The target is a DUF3006 domain-containing protein from Nanoarchaeota.

Target sequence: MYESFDYIKEGIIYGKIKNIMKDKVIIEISGKEYAFDKPVDINKLNLGDYVRFYMKNNNIIYIEKISQNLYENIKKILESLNE

Starting nanobody, numbered sequentially along the chain: QVQLVESGGGLVQAGGSLRLSCAASGRTSSIDAMGWYRQAPGKQRELVAAIVSNGKLVYGDFVKGRFTISRGNAKNTVYLQMNSLSVEDTAVYYCAALVVPKDASKGSFLIPTEYWGQGTQVTVSS

Structure prediction before any mutation:
């Protein structure tokens, strides 16, 4: 159902929590939804949270909640690079 | 492999001014944006200002024209001119550099690598 996030092997990614399922967390990244195995610190996060996470080899190693303001400002900066 | 060193922080009276500097070294030609974030105790980190490699500027809403980001002639240094400071501006200010992989899909994905400086304290007294 959800696409696998295989775009890169390692990096820091910004997204929004769209669903927390039994074994998976669904994160919206650049308008698309992707499934990841639940990381150990997922219980500190809620549906709709904006997040910054470090991913390596399809695994979330570290994830943290960020403010909507920070998320939107990072998005603006990154979108400016694509113009 | 980018290193960032901030300077210019300190104690200043309300209404006063400070100028922060951030010098980048290492693989600086790969930097896509540089800027400043701040964090006060008990608050979330927030964007102050950023300058994109194409010259575009982004400011946090709280700035309201009081702060100005600029680049040095060598483009490895950014400055933050802070005017009309108030107690609410007291925070640790962090320089940050953003690198986006060149081989990522064209225009379809936002995957930055971030580098951060150690932070410089700005304290505004009344």
């Amino acid at each position: 159902m959800y696409e696998s996030f295989d775009y890169i092997k390692e990096g820091i990614i910004y997204g929004k929590i769209k669903n927390i399922m039994k074994d998976k967390v669904i994160i919206e990244i650049s308008g698309k939804e992707y499934a990841f195995d639940k990381p150990v610190d997922i219980n500190k996060l809620n549906l709709g949270d904006y997040v910054r996470f470090y991913m390596k080899n399809n695994n979330i190693i570290y994830i943290e909640k960020i403010s909507q303001n920070l998320y939107e400002n990072i998005k603006k900066i990154l979108e400016s690079l694509n113009e | 492999q980018v290193q960032l060193v901030e300077s210019g922080g300190g104690l200043v009276q309300a209404g006063g001014s400070l100028r922060l500097s951030c010098a980048a070294s290492g693989r600086t030609s790969s930097i896509d944006a540089m800027g400043w974030y701040r964090q006060a105790p008990g608050k979330q980190r927030e964007l102050v200002a950023a300058i994109v490699s194409n010259g575009k500027l982004v400011y946090g809403d709280f700035v309201k024209g009081r702060f100005t980001i600029s680049r040095g002639n060598a483009k490895n240094t950014v400055y933050l001119q802070m005017n009309s400071l108030s107690v609410e501006d007291t925070a640790v200010y962090y320089c940050a550099a953003l690198v986006v992989p060149k081989d990522a899909s064209k225009g379809s994905f936002l995957i930055p690598t971030e580098y951060w400086g150690q932070g410089t304290q700005v304290t505004v007294s009344s």

The structures and the direction of every binding change are computed predictions, and none has been checked by experiment.

## Trial 1: Val52 to Tyr

Val52, in the binder's CDR2, becomes Tyr. The starting nanobody has no reliable placement on the target, so the valine has no contacts to assign. Predicted binding is weaker, and the start remains the parent sequence. The variant cannot be placed either, which leaves the loss unexplained.

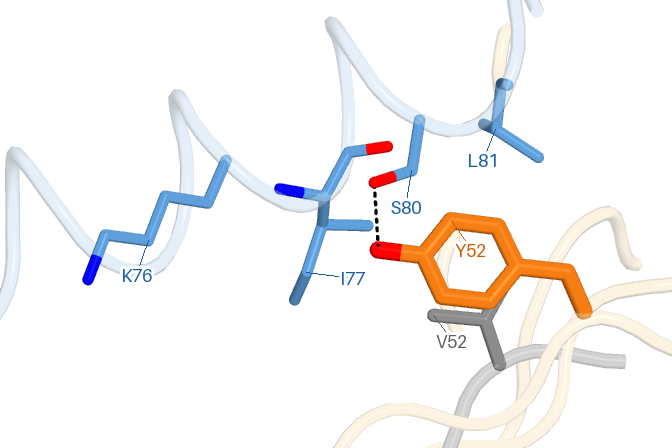
Val52 to Tyr, with the old side chain in gray, the new one in orange, and target Lys76, Ile77, Ser80 and Leu81 in blue. Only one of the repeated predictions is pictured each time, with dashes for its possible hydrogen bonds; the description keeps to bonds found in a majority of the models.

## Trial 2: Ala104 to Gly

In CDR3, Ala104, which has no defined partner, becomes Gly. Predicted binding is essentially unchanged, and alanine stays. The more flexible residue does not settle how the nanobody docks.

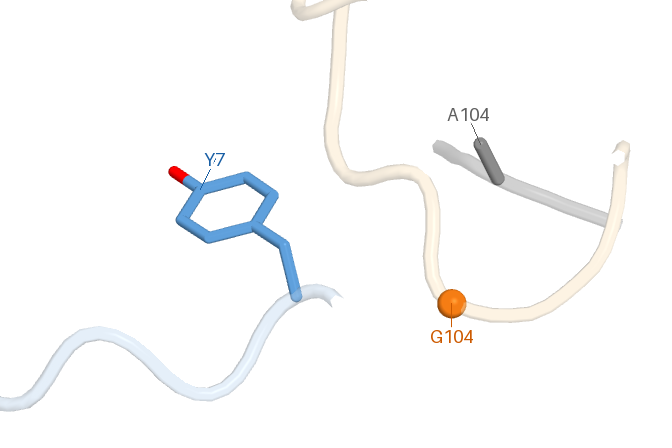
Ala104 to Gly, shown with target Tyr7.

## Trial 3: Glu114 to Thr

Glu114 to Thr removes a charge from CDR3, whose contacts in the parent sequence are uncertain. The replacement is expected to reduce affinity and is dropped. The acid may be useful, but neither model is reliable enough to show how.

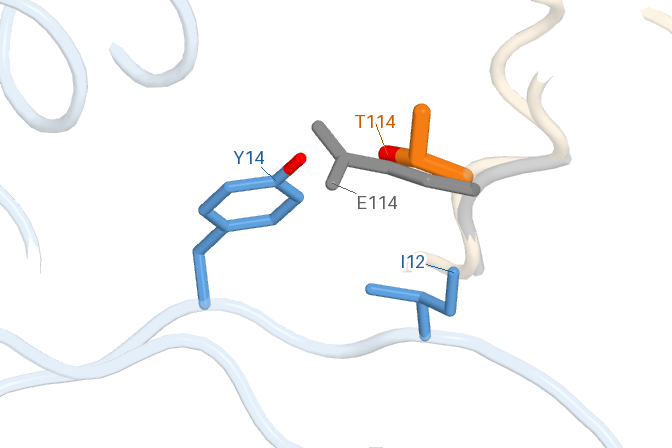
Glu114 to Thr with target Ile12 and Tyr14, the old binder superposed on the new pose.

## Trial 4: Leu98 to Phe and Glu114 to Gln

Two CDR3 residues without assignable contacts change together, Leu98 to Phe and Glu114 to Gln. Predicted binding weakens, so the parent sequence stands. With docking still unresolved, the added ring and the lost charge cannot be judged separately.

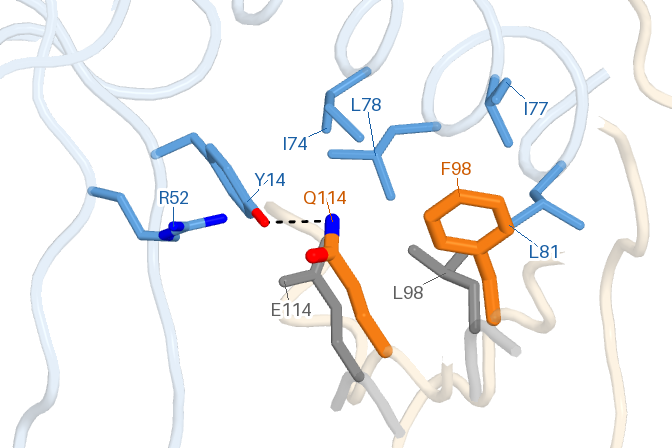
Leu98 to Phe and Glu114 to Gln, with target Tyr14, Arg52, Ile74, Ile77, Leu78 and Leu81.

## Trial 5: Asp32 to Tyr and Gly107 to Ser

Asp32 to Tyr in CDR1 is paired with Gly107 to Ser in CDR3, again with no trustworthy contacts for the old residues. The pair is expected to lower affinity and is not kept. No clear binding mode emerges to suggest a reason.

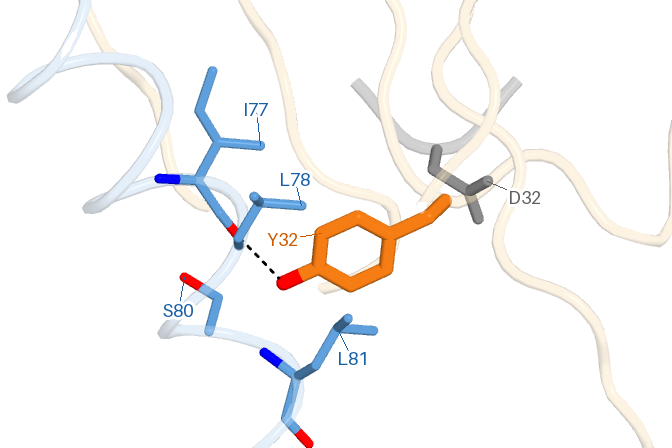
Asp32 to Tyr, with target Ile77, Leu78, Ser80 and Leu81.

## Trial 6: Pro112 to Phe

Pro112, another CDR3 residue with no established partner, becomes Phe. Predicted binding is much stronger, and this becomes the parent sequence.

The nanobody now docks in a defined way. Phe112 makes a backbone-to-backbone hydrogen bond with Ile12 on a target strand, and lies against target Ile12, Tyr14 and the helical Leu78. Proline has no amide hydrogen and restricts the backbone, so its removal probably lets CDR3 pair with the strand while the new side chain covers hydrophobic surface.

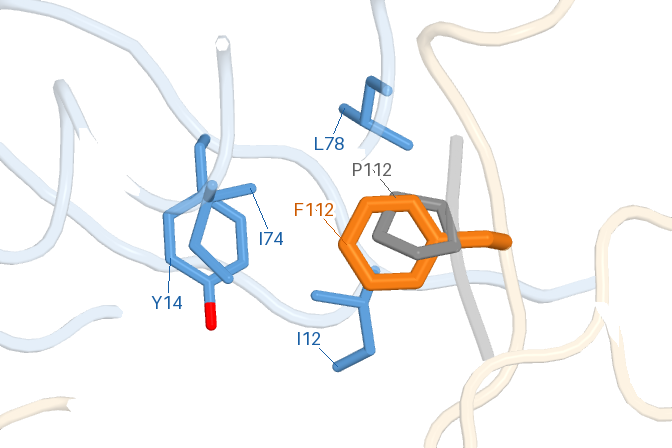
Pro112 to Phe, with target Ile12, Tyr14, Ile74 and Leu78.

## Trial 7: Leu110 to Ala

Leu110 in CDR3, which only grazes target Ile12 and Ile13, is shortened to Ala. This is expected to enhance affinity and is carried forward. Ala110 rests against target Leu78, and binder Lys56 gains contact with target Ser80. The change of partners suggests that a small residue lets the loop settle closer to the helix.

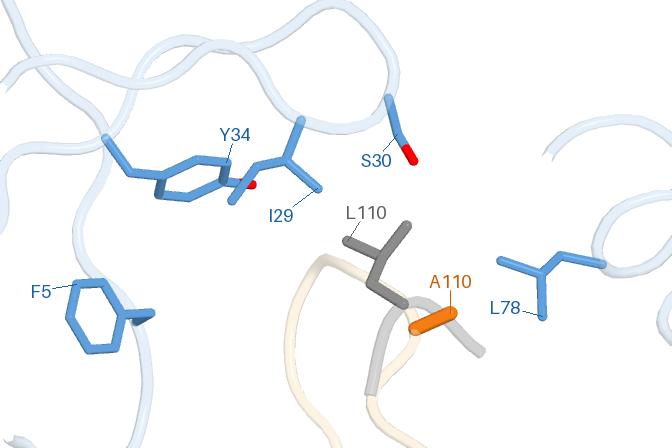
Leu110 to Ala, with target Phe5, Ile29, Ser30, Tyr34 and Leu78.

## Trial 8: Phe112 to Leu

Phe112 to Leu alters the residue that bonds to the backbone of target Ile12 and covers Ile12, Tyr14 and Leu78. Predicted binding is stronger, and leucine enters the parent sequence.

The hydrogen bond survives, but packing in this model narrows to Tyr14, and binder Leu98 loses target Leu78. These contacts do not explain the gain, though an aromatic ring is evidently unnecessary here.

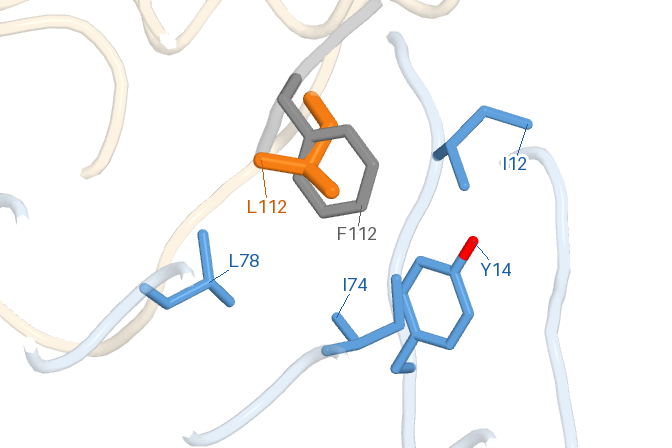
Phe112 to Leu, with target Ile12, Tyr14, Ile74 and Leu78.

## Trial 9: Ile111 to His and Leu112 to Ala

In CDR3, Ile111 lies against target Lys9, Gly11 and Ile13, while Leu112 bonds to Ile12 and touches Tyr14. They become His and Ala, respectively. Predicted binding is far weaker, and both replacements are discarded.

His111 retains only Ile13, and Ala112 keeps the backbone bond but loses Tyr14. Binder Lys56 and Val58 also lose their packing against target Ser80 and Lys76. Backbone pairing seems to need hydrophobic side chains around it, although the loss cannot be divided between the two positions.

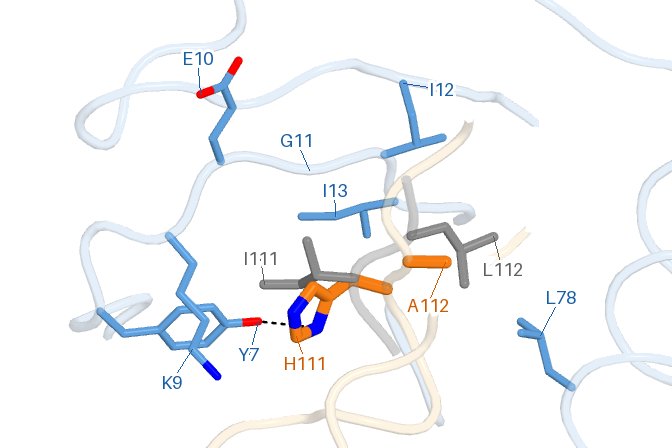
Ile111 to His and Leu112 to Ala, with target Tyr7, Lys9 through Ile13, and Leu78.

## Trial 10: Ser108 to Thr and Ala110 to Leu

Ser108 in CDR3, which brushes target Ser30, becomes Thr, and Ala110, against target Leu78, returns to Leu. The combination is expected to reduce affinity, leaving the parent sequence as it is.

Thr108 only skims target Ile29 and Ser30, while Leu110 meets Ile8, Gly11 and Ile13. Binder Ile111 trades target Gly11 for Tyr14, Leu78 and a backbone bond to Ile12, and binder Phe109 loses target Ile13 and Tyr34. The loop appears to slip along the strand. That fits the preference for alanine in trial 7, though Thr108 may contribute.

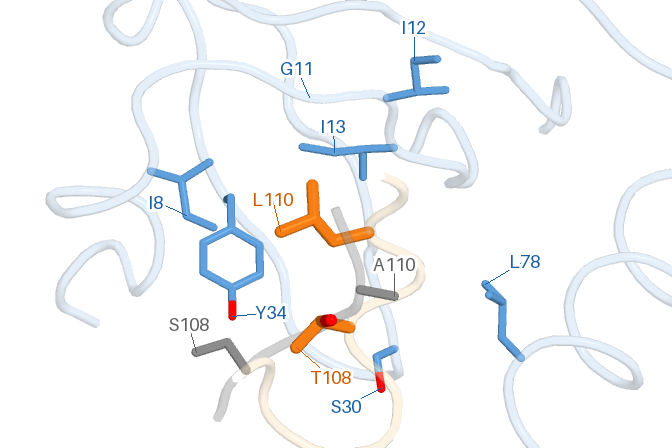
Ser108 to Thr and Ala110 to Leu, with target Ile8, Gly11, Ile12, Ile13, Ser30, Tyr34 and Leu78.

## Trial 11: Val52 to Thr

Val52 in CDR2 sits against Ser80 and Leu81 of the target helix and is replaced by Thr. Predicted binding holds about level, so valine stays. Thr52 keeps only Leu81, and binder Lys56 loses its salt bridge to target Glu83. Threonine's similar shape may preserve enough of the fit.

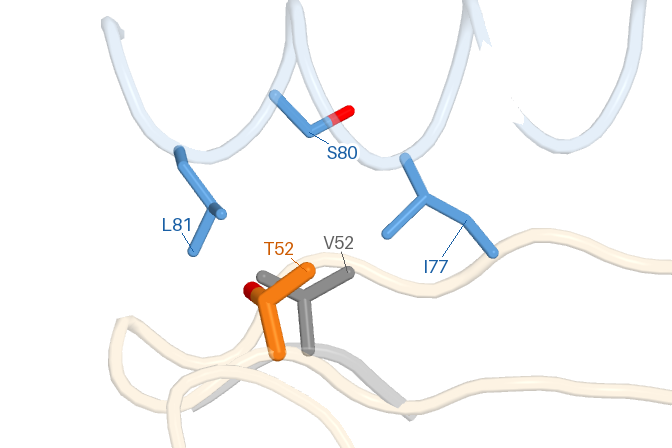
Val52 to Thr, with target Ile77, Ser80 and Leu81.

## Trial 12: Asp32 to Ser and Ser108 to Arg

Asp32 in CDR1, which contacts target Leu81, becomes Ser, and Ser108, just reaching target Ser30, becomes Arg. Together they strengthen predicted binding, and both join the parent sequence.

Ser32 keeps Leu81, and Arg108 makes only glancing contact with target Asp6 and Tyr34. Binder Val52 and Leu98 gain target Ile77, while framework Tyr37 loses target Ile74. Removing a carboxylate beside a leucine could help, as could a positive charge near Asp6, but no salt bridge appears there and neither replacement is tested alone.

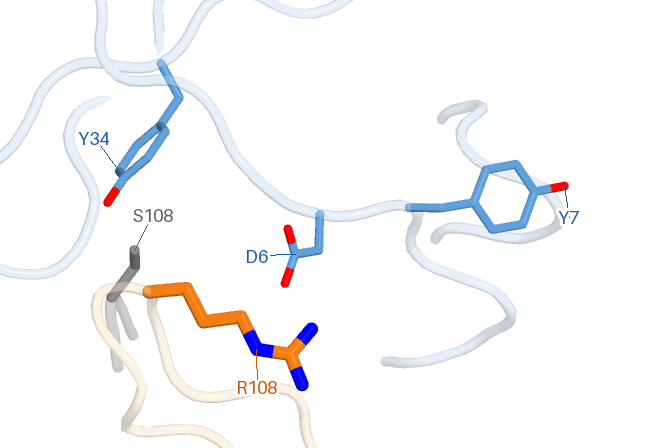
Ser108 to Arg, with target Asp6, Tyr7 and Tyr34.

## Trial 13: Val52 to Thr and Arg108 to Leu

Val52, now against target Ile77, Ser80 and Leu81, becomes Thr, and Arg108, near target Asp6 and Tyr34, becomes Leu. Predicted binding is weaker, and neither is retained.

Thr52 holds only Leu81, and Leu108 finds target Tyr7. Binder Phe109 leaves target Phe5 for Lys75 and a backbone bond with Tyr14, while binder Ile111 bonds to target Ile12. Binder Val58 and Leu98 lose target Asn73 and Ile77, respectively. Since Thr52 is neutral in trial 11, a loop shift driven by Leu108 is plausible, but the parent sequences differ.

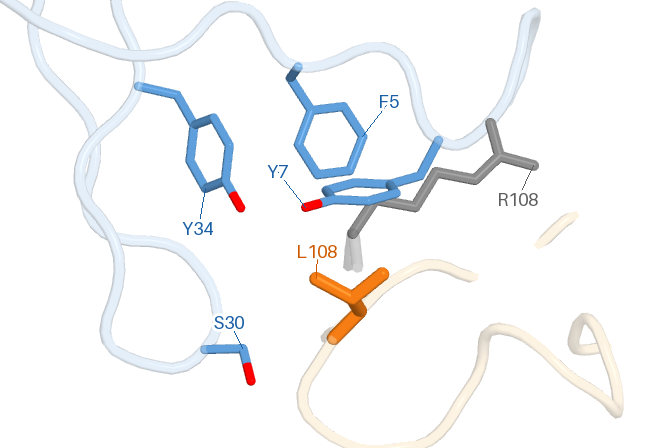
Arg108 to Leu with target Phe5, Tyr7, Ser30 and Tyr34, the old binder superposed on the new pose.

## Trial 14: Lys102 to Arg

Lys102 in CDR3, which has no persistent contact with the target, becomes Arg. Expected affinity is about the same, and lysine remains. Arginine finds no stable partner either, as befits a conservative change outside the interface.

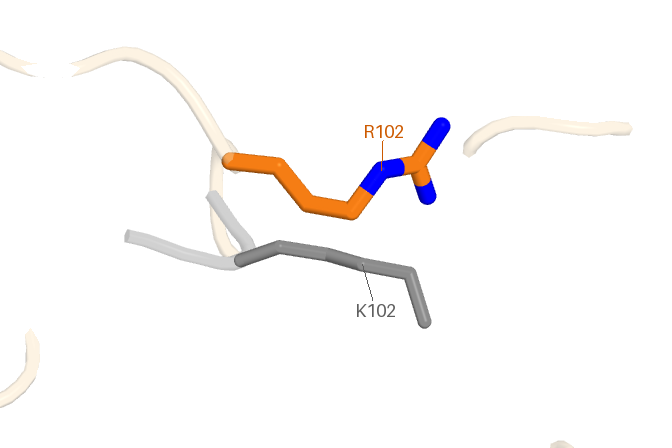
Lys102 to Arg, with no target residue near enough to draw.

## Trial 15: Leu98 to Val and Phe109 to Ile

Leu98, on target Ile77, becomes Val, and Phe109, among target Phe5, Ile8, Ile13, Ile29 and Tyr34, becomes Ile. These CDR3 replacements leave predicted binding much as it is and are not adopted. Val98 no longer reaches the target consistently, whereas Ile109 keeps every partner except Ile8. The hydrophobic patch seems to accept an aliphatic residue, though opposing effects could cancel.

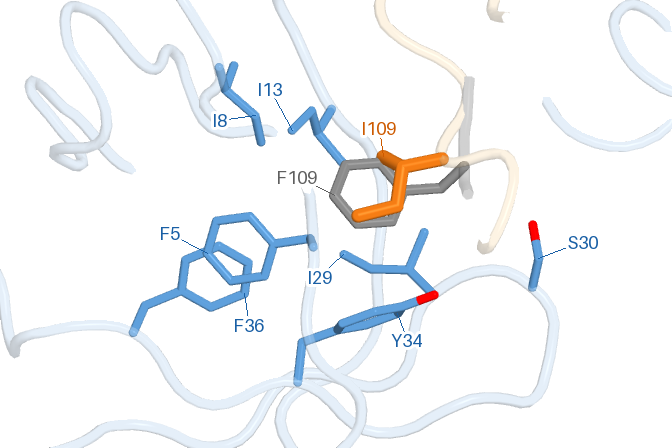
Phe109 to Ile, with target Phe5, Ile8, Ile13, Ile29, Ser30, Tyr34 and Phe36.

## Trial 16: Ser53 to Thr

Ser53 to Thr adds a methyl group to a CDR2 residue at the fringe of target Leu81. No appreciable change in affinity is predicted, and serine stays. The contact remains marginal, so the methyl probably buries little surface.

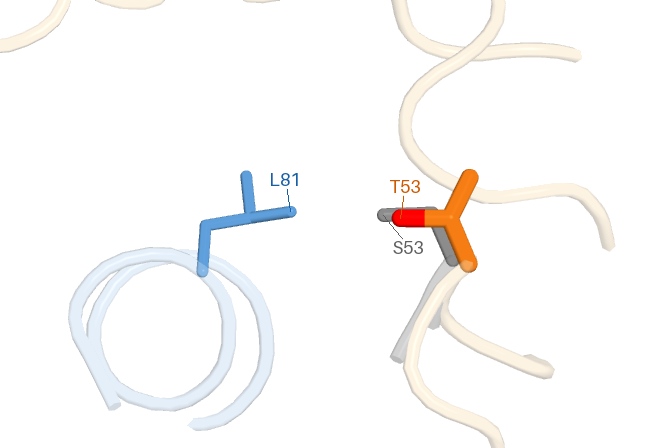
Ser53 to Thr, with target Leu81.

## Trial 17: Glu114 to Met

In the parent sequence, Glu114 of CDR3 lies against target Ile12, hydrogen bonds to Tyr14 and forms a salt bridge with Arg52. Replacing it with Met is expected to reduce affinity sharply, so glutamate is kept.

The variant can no longer be placed reliably. Methionine has comparable reach but lacks the carboxylate, which suggests that the polar interactions help fix the nanobody's orientation.

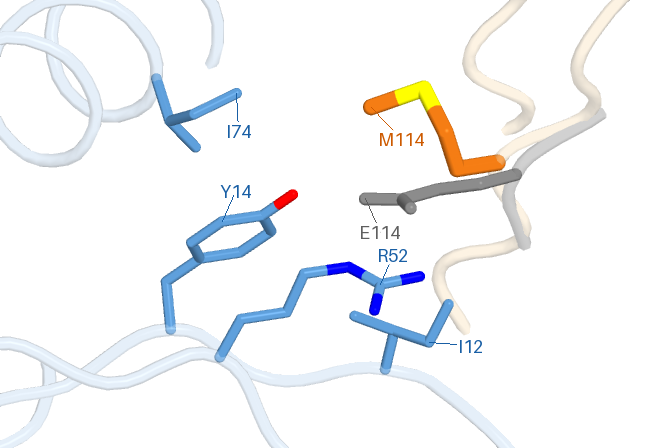
Glu114 to Met with target Ile12, Tyr14, Arg52 and Ile74, the variant superposed on the earlier pose.

## Trial 18: Gly107 to Leu and Glu114 to His

Gly107, lightly touching target Tyr34, becomes Leu, while Glu114, engaged with target Ile12, Tyr14 and Arg52, becomes His. Predicted binding is much weaker, and the parent sequence is unchanged. Docking again becomes uncertain. Given trial 17, loss of the carboxylate is a likely cause, although bulk at position 107 may add to it.

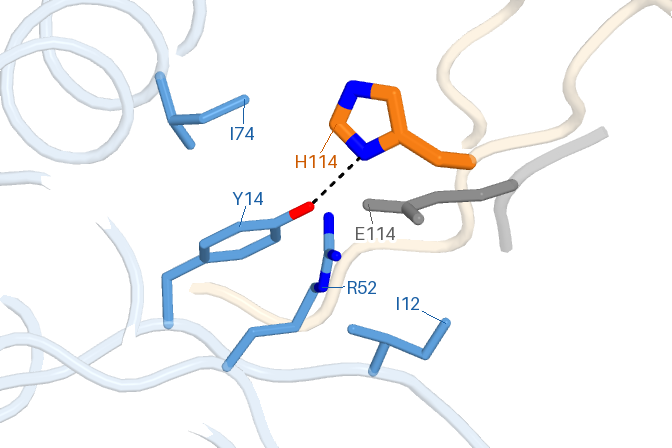
Glu114 to His, with target Ile12, Tyr14, Arg52 and Ile74.

## The resulting design and what the target favors

The best design overall is: QVQLVESGGGLVQAGGSLRLSCAASGRTSSISAMGWYRQAPGKQRELVAAIVSNGKLVYGDFVKGRFTISRGNAKNTVYLQMNSLSVEDTAVYYCAALVVPKDASKGRFAILTEYWGQGTQVTVSS

It carries Asp32 to Ser, Ser108 to Arg, Leu110 to Ala and Pro112 to Leu. Its predicted binding is far stronger than that of the start, and its interface is modelled with confidence.

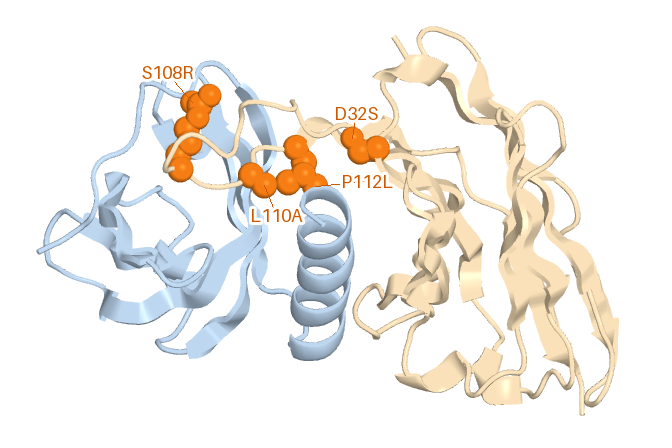
The whole final complex, with the target in pale blue, the binder in pale orange and the side chains that differ from the start as orange spheres.

The predictions favor a CDR3 that pairs with the target strand at Ile12 and covers the hydrophobic surface around it. Binder position 112 does best with leucine, which in the final model makes the backbone bond and touches target Ile12, Tyr14 and Leu78. Beside it, the favored pattern is a sizeable hydrophobic residue at 109, a small alanine at 110 and isoleucine at 111. Glutamate is preferred at 114, facing target Tyr14 and Arg52, and every variant lacking it has weaker predicted binding.

The target helix supplies a second, largely nonpolar surface, where binder Ala50, Val52, Val58 and Leu98 gather around target Ile77, and binder Ser32, Val52 and Val100 meet target Leu81. Ser32 and Arg108 are favored as a pair, while conservative replacements at binder positions 53 and 102 offer little. The predictions argue against proline at 112, leucine at 110, giving up the large hydrophobic side chains at 111 and 112 together, and removing the acid at 114.